A minibinder against a fungal Aip3p/Bud6 domain protein

The target was an Aip3p/Bud6 N-terminal domain-containing protein from a fungus classed as Agaricomycetes incertae sedis. The sequence used may represent a single domain of it.

Target sequence: MSGSAYQRFGYASSSPGGSSTDSRRQQSSSATPIVDVPTAVQNLLLATTRLQDVLRKWSEMRASETQVSDVYVQLGNEFNTMVTAFARHNIDMSEIYAVPRELRAVLEQCLAEDPSPQVLEQYMPAVRTILYHLLEGLKNKQNDYKRAAGRR

Starting binder, 65 residues: MSLYRIMEFLGPDYWLLIAKFVVDNPDATDDELFDYLEKNSEKFAKNAERYKREYKEREERRKRR

Co-folded model of the target and the binder:
Amino acid sequence: MSGSAYQRFGYASSSPGGSSTDSRRQQSSSATPIVDVPTAVQNLLLATTRLQDVLRKWSEMRASETQVSDVYVQLGNEFNTMVTAFARHNIDMSEIYAVPRELRAVLEQCLAEDPSPQVLEQYMPAVRTILYHLLEGLKNKQNDYKRAAGRR
Amino acid sequence: MSLYRIMEFLGPDYWLLIAKFVVDNPDATDDELFDYLEKNSEKFAKNAERYKREYKEREERRKRR
Repeated sequence: MSGSAYQRFGYASSSPGGSSTDSRRQQSSSATPIVDVPTAVQNLLLATTRLQDVLRKWSEMRASETQVSDVYVQLGNEFNTMVTAFARHNIDMSEIYAVPRELRAVLEQCLAEDPSPQVLEQYMPAVRTILYHLLEGLKNKQNDYKRAAGRR
Repeated sequence: MSLYRIMEFLGPDYWLLIAKFVVDNPDATDDELFDYLEKNSEKFAKNAERYKREYKEREERRKRR
């Protein structure tokens, strides 16, 4: 039990779309927010900015590892909301589905070090590369969204 | 527009503004991005003519090679 990293790091239960046992119940009591695509994308981009800011604060010993982890979880929630928003328009975001996992892996390596500006400089390029991958996917699918919405 | 080259040129301080613009305007040109930054960032606006000139000069050199 205690040896499994899955449980600590947002195991699959943070991905509720896979629960098919209740599909017949018409999950009408779901607490999942209904957010349109433009809003979901905006909120996700803001969360990426908060992640970069909290990492900088951590490197300056002005934020804890727990505060970084909390911001990452918030980003994951915004990512899931974005995926759901695009899915309502039949737009598949699987091209960037690895982004949260890749971010987590880099963050785990970074936070295993003692906080310092030098450690931040070592890991921030990897964080930014993953964020560029996210941006490219969002850009590519935004055209699909505008066409599907019929509001050009 | 080459998102990677612009981001490397301008650095990380403009990440959110650039990201928001390119997602909302996927076919936009470099000039349209710089105009957006000038309208939406006072820091960028103070140096806008220099950034636009320096970037165009870099792109001209790259194309000549």

The site lay on two helical stretches of the target, Val41 to Gln52 and Pro125 to Lys146. It combined nonpolar and aromatic side chains, including Leu45, Leu131, Tyr132 and Leu135, with polar ones such as Thr48, Arg128, Lys139 and Gln142. The starting binder met it with Leu3, Tyr4 and Met7 from its first helix, Trp15, Leu16, Ala19, Val23 and Asp24 from its second, and Pro26 from the following loop.

All structures here were predicted, and every verdict on binding was computed from their interfaces rather than measured. Each variant was made from, and compared with, the best design so far, called the incumbent.

1. Trp15Phe together with Pro26Leu was likely a large setback for predicted binding. The binder's Trp15 had rested against target Thr48, Leu131 and Leu135, and its Pro26 against Lys139 and Asn143. The variant could not be placed reliably on the target. A smaller ring may have left the leucines poorly covered, or the loop may have needed proline's rigidity, but the two effects could not be separated. Neither change was kept.

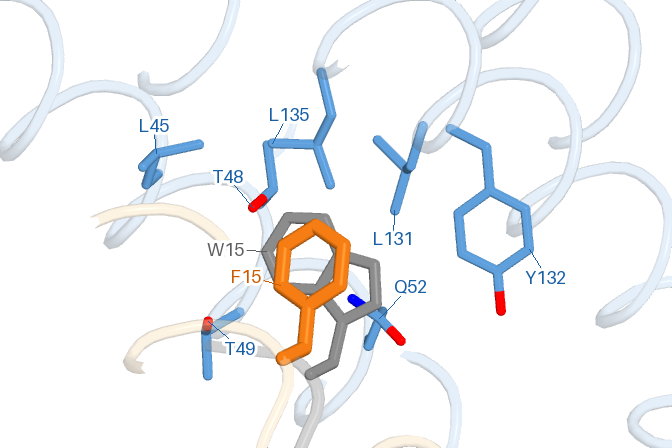
Trp15Phe, with the old side chain in gray, the new one in orange and target residues, including Thr48, Leu131 and Leu135, in blue. The close-ups each come from a single predicted structure, whose polar contacts are dashed; the description keeps to bonds found in a majority of the models.

2. Glu8Asp probably made no difference to modelled binding. This residue of the binder's first helix only grazed target Tyr132, before and after. Shortening a peripheral side chain while preserving its charge apparently altered little, and Glu8 stayed.

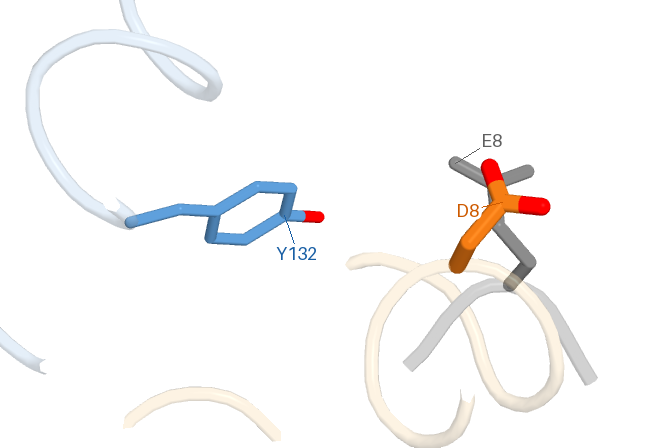
Glu8Asp beside target Tyr132.

3. Following Tyr4His, the complex showed essentially unchanged predicted binding. Histidine lay against target Tyr132 as the binder's tyrosine had, suggesting that a smaller polar ring could supply this contact. The incumbent retained Tyr4.

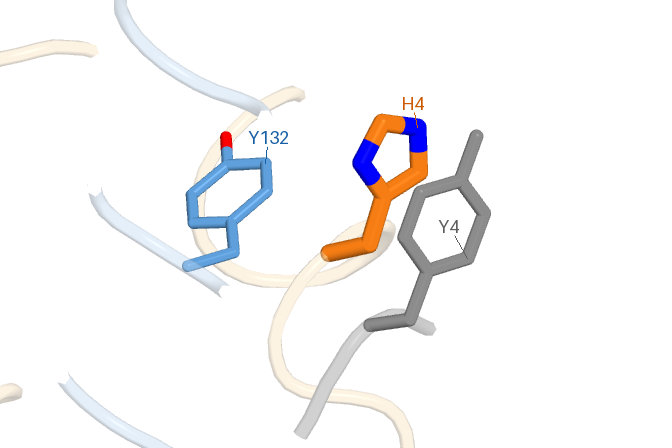
Tyr4His beside target Tyr132.

4. When Leu16Glu was applied, binding was expected to weaken. Leu16, on the binder's second helix, had packed against target Leu45, and with glutamate no dependable arrangement of the complex emerged. A carboxylate is costly to strip of water, and a leucine neighbor offers it no polar partner, which may explain the loss. The change was discarded.

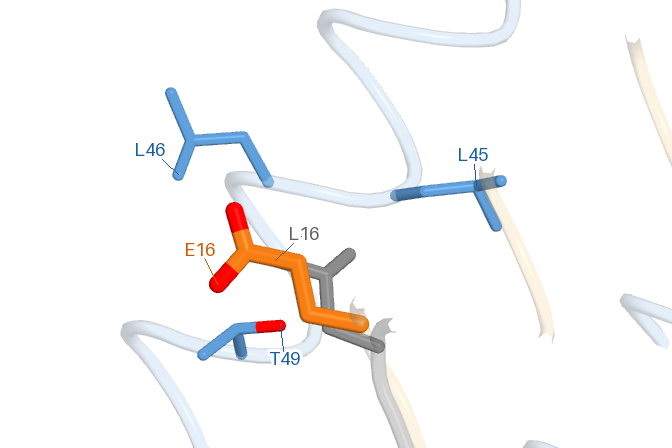
Leu16Glu with target Leu45, Leu46 and Thr49.

5. Asp24Gly was likely a wash for predicted binding. The binder's aspartate had made a hydrogen bond to target Gln142 and, through its backbone, to Lys146. Glycine preserved only the backbone bond, so the link to Gln142 appeared dispensable. The change was not adopted.

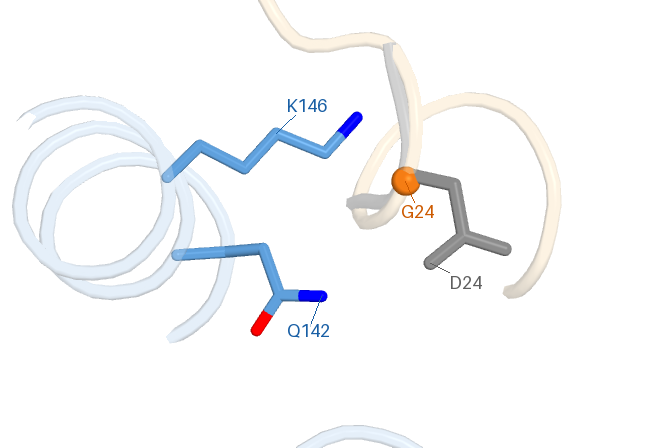
Asp24Gly with target Gln142 and Lys146.

6. Leu3His probably left computed binding where it was. The binder's Leu3 had touched target Leu135, whereas histidine found no consistent partner. That contact seemed to contribute little in this design, perhaps because the binder's Trp15 and Ala19 also covered Leu135. The starting design remained the incumbent.

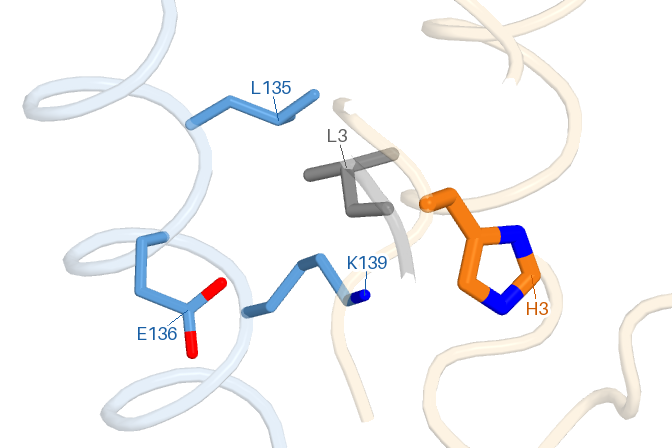
Leu3His with target Leu135, Glu136 and Lys139.

7. Following Met1Ser and Phe9Leu, the complex showed greatly improved predicted binding. Met1, at the binder's amino terminus, had made no lasting contact, but serine formed a hydrogen bond to target Tyr132. Position 9, in the first helix, had no steady contact with either side chain. The new bond was the visible difference, although Leu9 might have altered how the helix settled, and neither change was tested alone. Both entered the new incumbent.

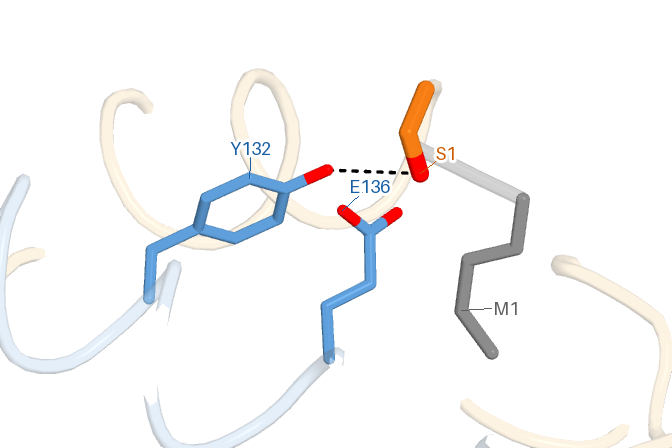
Met1Ser near target Tyr132 and Glu136, with the two binders superimposed.

8. When Leu3Met and Trp15Gln were applied, binding was expected to weaken sharply. In the incumbent, Leu3 lay against target Tyr132 and Leu135, while Trp15 hydrogen-bonded to target Thr48 and spread across Thr48, Thr49, Leu131 and Leu135. The variant had no credible bound position. Glutamine can donate a hydrogen bond but lacks the broad face of an indole, making it the likelier cause, though Met3 could not be excluded. Both changes were dropped.

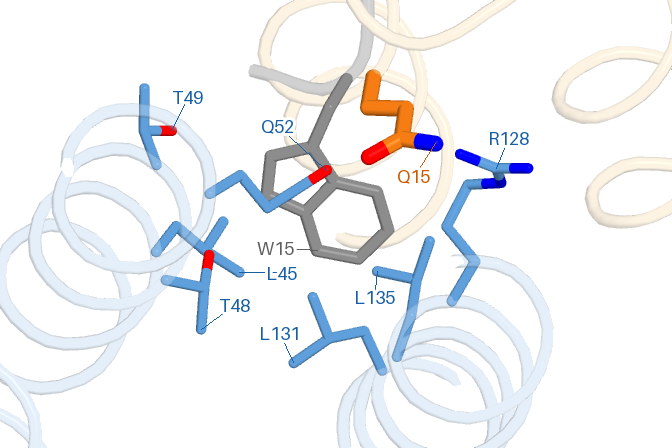
Trp15Gln near target Thr48, Thr49, Leu131 and Leu135, with the two binders superimposed.

9. Val22Ile was likely a setback for modelled binding. Both side chains, projecting from the binder's second helix, leaned on target Lys139, so the contacts did not explain the decline. The extra methylene may have been awkward to accommodate. Val22 was retained.

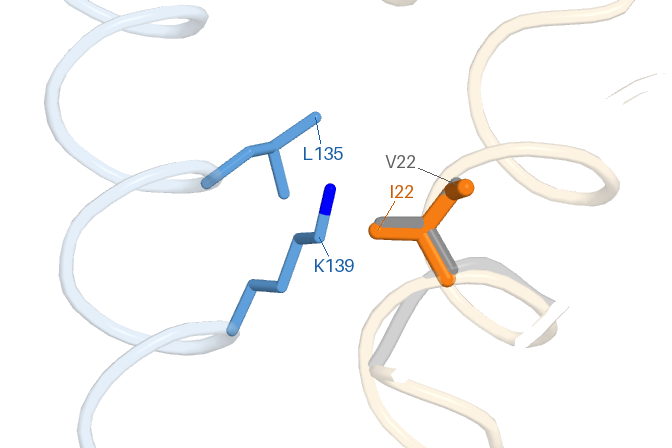
Val22Ile with target Leu135 and Lys139.

10. Lys20Gln probably improved binding, according to the prediction. The binder's lysine had only brushed target Gln42 and Leu45, whereas glutamine settled against Gln42. Farther along the second helix, Val23 gained contact with target Leu45, while the binder's Met7 lost contact with Tyr132. A shorter, uncharged side chain may have let this helix sit more comfortably. The variant became the incumbent.

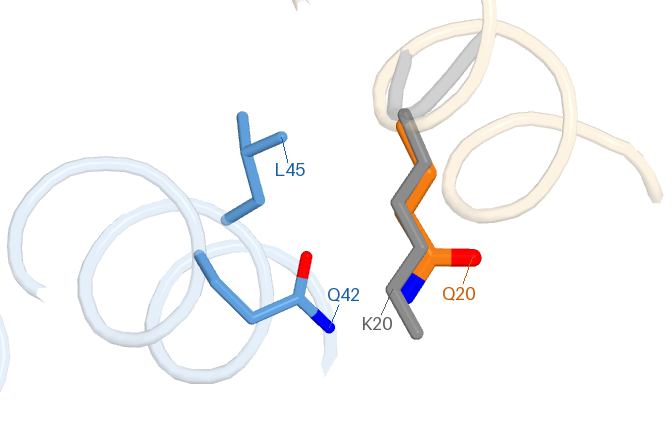
Lys20Gln with target Gln42 and Leu45.

11. Following Ala19Gln, the complex showed severely impaired predicted binding. The methyl group of the binder's Ala19 had fitted against target Leu45 and Leu135, where the two helical stretches came together. With glutamine, the binder's placement became uncertain. The space was presumably too tight and too nonpolar for a long amide, and alanine stayed.

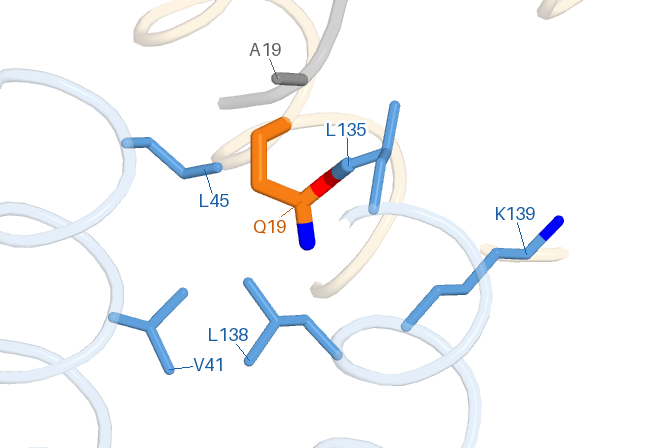
Ala19Gln among target Val41, Leu45, Leu135 and Leu138.

12. When Glu8Asp was applied to the current incumbent, binding was expected to persist unchanged. The binder's glutamate had no stable partner here, and aspartate merely skimmed target Tyr132. As in the starting design, the two acids seemed interchangeable, and Glu8 was left in place.

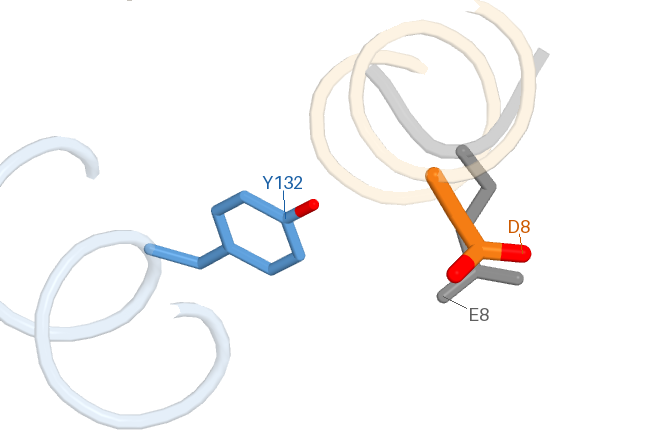
Glu8Asp next to target Tyr132.

13. Leu16Phe was likely an improvement in predicted binding. The binder's leucine had covered target Leu45 and Leu46, and phenylalanine extended that coverage to Thr49. Elsewhere, the binder's Tyr4 and Met7 reached target Arg128, and Met7 traded Leu135 for Tyr132. Its Ser1 lost a hydrogen bond to target Glu136, and its Gln20 drew away from Gln42. Taken with the glutamate result, this suggested that position 16 suited a broad nonpolar side chain, though the distant shifts may also have contributed. Phe16 was carried forward.

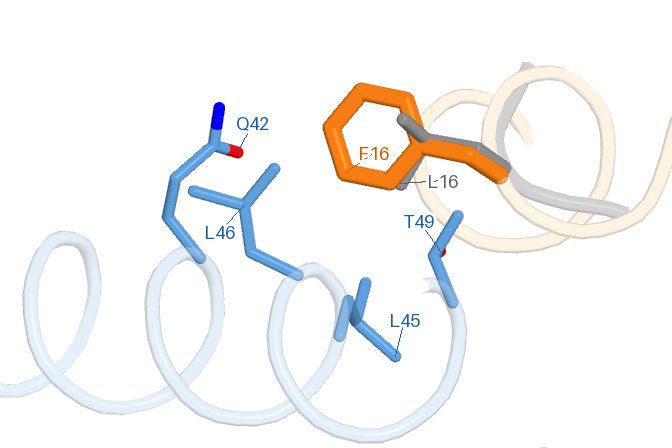
Leu16Phe with target Gln42, Leu45, Leu46 and Thr49.

14. Trp15His probably impaired computed binding, and by a wide margin. The binder's tryptophan had hydrogen-bonded to target Thr48 while lying across Thr48, Thr49, Gln52, Leu131 and Leu135. Histidine yielded no well-defined complex. This variant isolated position 15 and implied that a small ring with a hydrogen-bond donor was insufficient. A need for the whole indole would also fit the earlier phenylalanine and glutamine variants. Trp15 was kept.

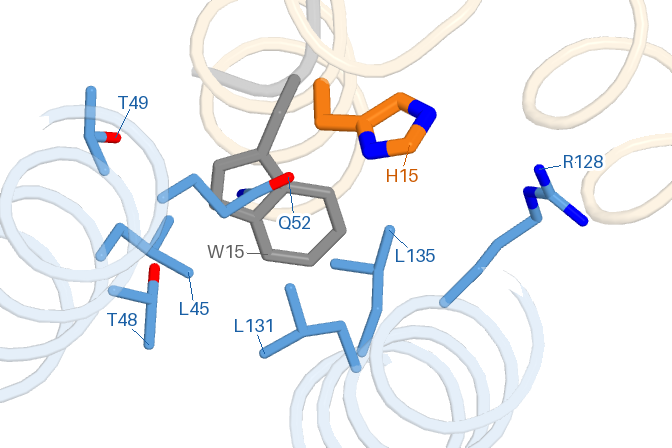
Trp15His near target Thr48, Gln52, Leu131 and Leu135, with the two binders superimposed.

15. Following Tyr4Phe, the complex showed much weaker predicted binding. The binder's Tyr4 had by now engaged target Arg128, Thr129 and Tyr132, but phenylalanine held only Tyr132. The binder's Met7 moved from Arg128 to Leu135, and its Glu8 exchanged packing against Arg128 for a salt bridge to it. The hydroxyl may have helped seat the ring along this polar edge. Histidine had perhaps been tolerated because it too was polar, or because position 4 then touched only Tyr132. The incumbent stood.

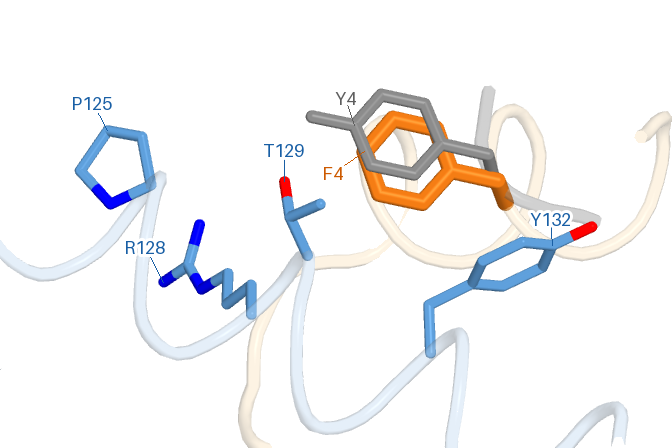
Tyr4Phe with target Pro125, Arg128, Thr129 and Tyr132.

16. When Gln20Asn was applied, binding was expected to stay about the same. Either amide on the binder made only glancing contact with target Gln42 and Leu45. The earlier gain at this position may therefore have owed more to removing lysine than to a specific glutamine contact. Gln20 remained.

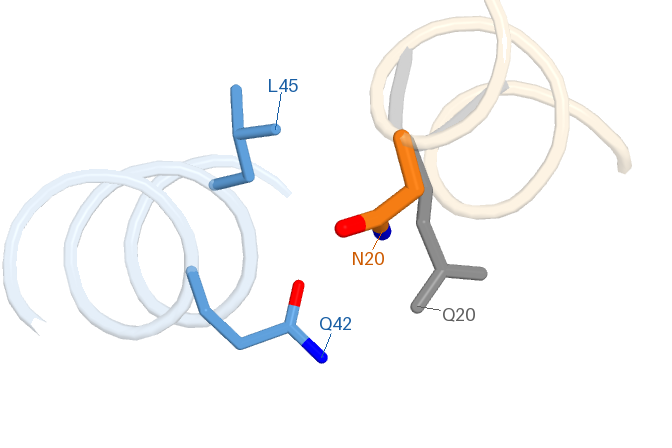
Gln20Asn with target Gln42 and Leu45.

17. Met7Trp together with Pro26Gln was likely a major setback for predicted binding. At binder position 7, tryptophan kept target Arg128 but exchanged Tyr132 for Leu131. Gln26 preserved the loop's contacts with target Lys139 and Asn143 and added a hydrogen bond to Asn143, while the binder's Asp24 gained one to Gln142. However, its Leu3 parted from target Leu135 and its Glu8 from Arg128. The bulky indole may have displaced the first helix, or losing proline may have loosened the loop. Neither change could be blamed alone, and neither was kept.

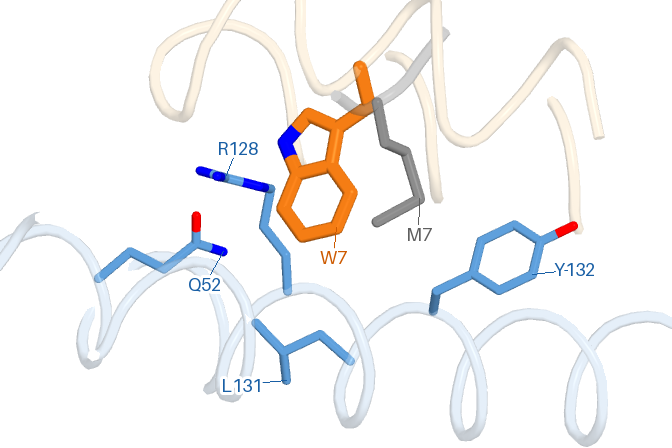
Met7Trp with target Gln52, Arg128, Leu131 and Tyr132.

The best design overall was variant 13, which carried Met1Ser, Phe9Leu, Leu16Phe and Lys20Gln and was predicted to bind far better than the starting binder.

Final binder: SSLYRIMELLGPDYWFLIAQFVVDNPDATDDELFDYLEKNSEKFAKNAERYKREYKEREERRKRR

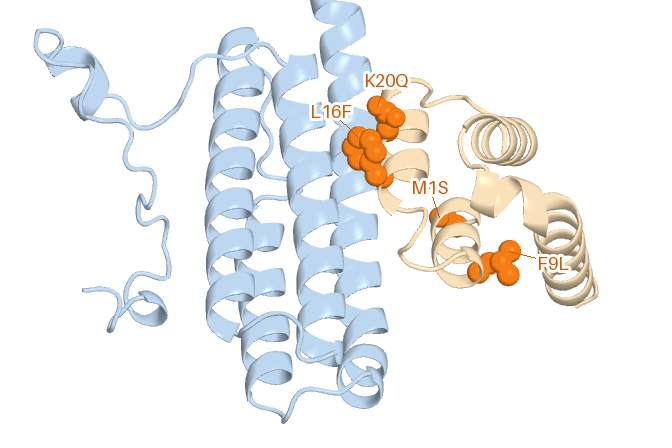
The whole final complex, with the target in pale blue, the binder in pale orange and the side chains that differ from the start as orange spheres.

The predictions favored a binder whose second helix covered the target's leucines with closely matched side chains. This meant tryptophan at position 15, spanning Leu131 and Leu135 and bonding to Thr48, phenylalanine at 16 over Leu45, Leu46 and Thr49, and a small alanine at 19 against Leu45 and Leu135. A neutral amide was preferred to lysine at 20, and valine to isoleucine at 22.

Around target Arg128 and Tyr132, the predictions favored tyrosine at binder position 4, along with Ser1 and Leu9, which were supported only as a pair. The case for keeping the binder's Met7 and Pro26 likewise rested on paired changes. Positions 3, 8 and 24 tolerated the single changes tried. The changes to avoid were a smaller side chain at 15, a negative charge at 16, polar bulk at 19 and a purely nonpolar ring at 4. Added hydrogen bonds or a salt bridge did not rescue predicted binding in variants that also lost packing along the first helix.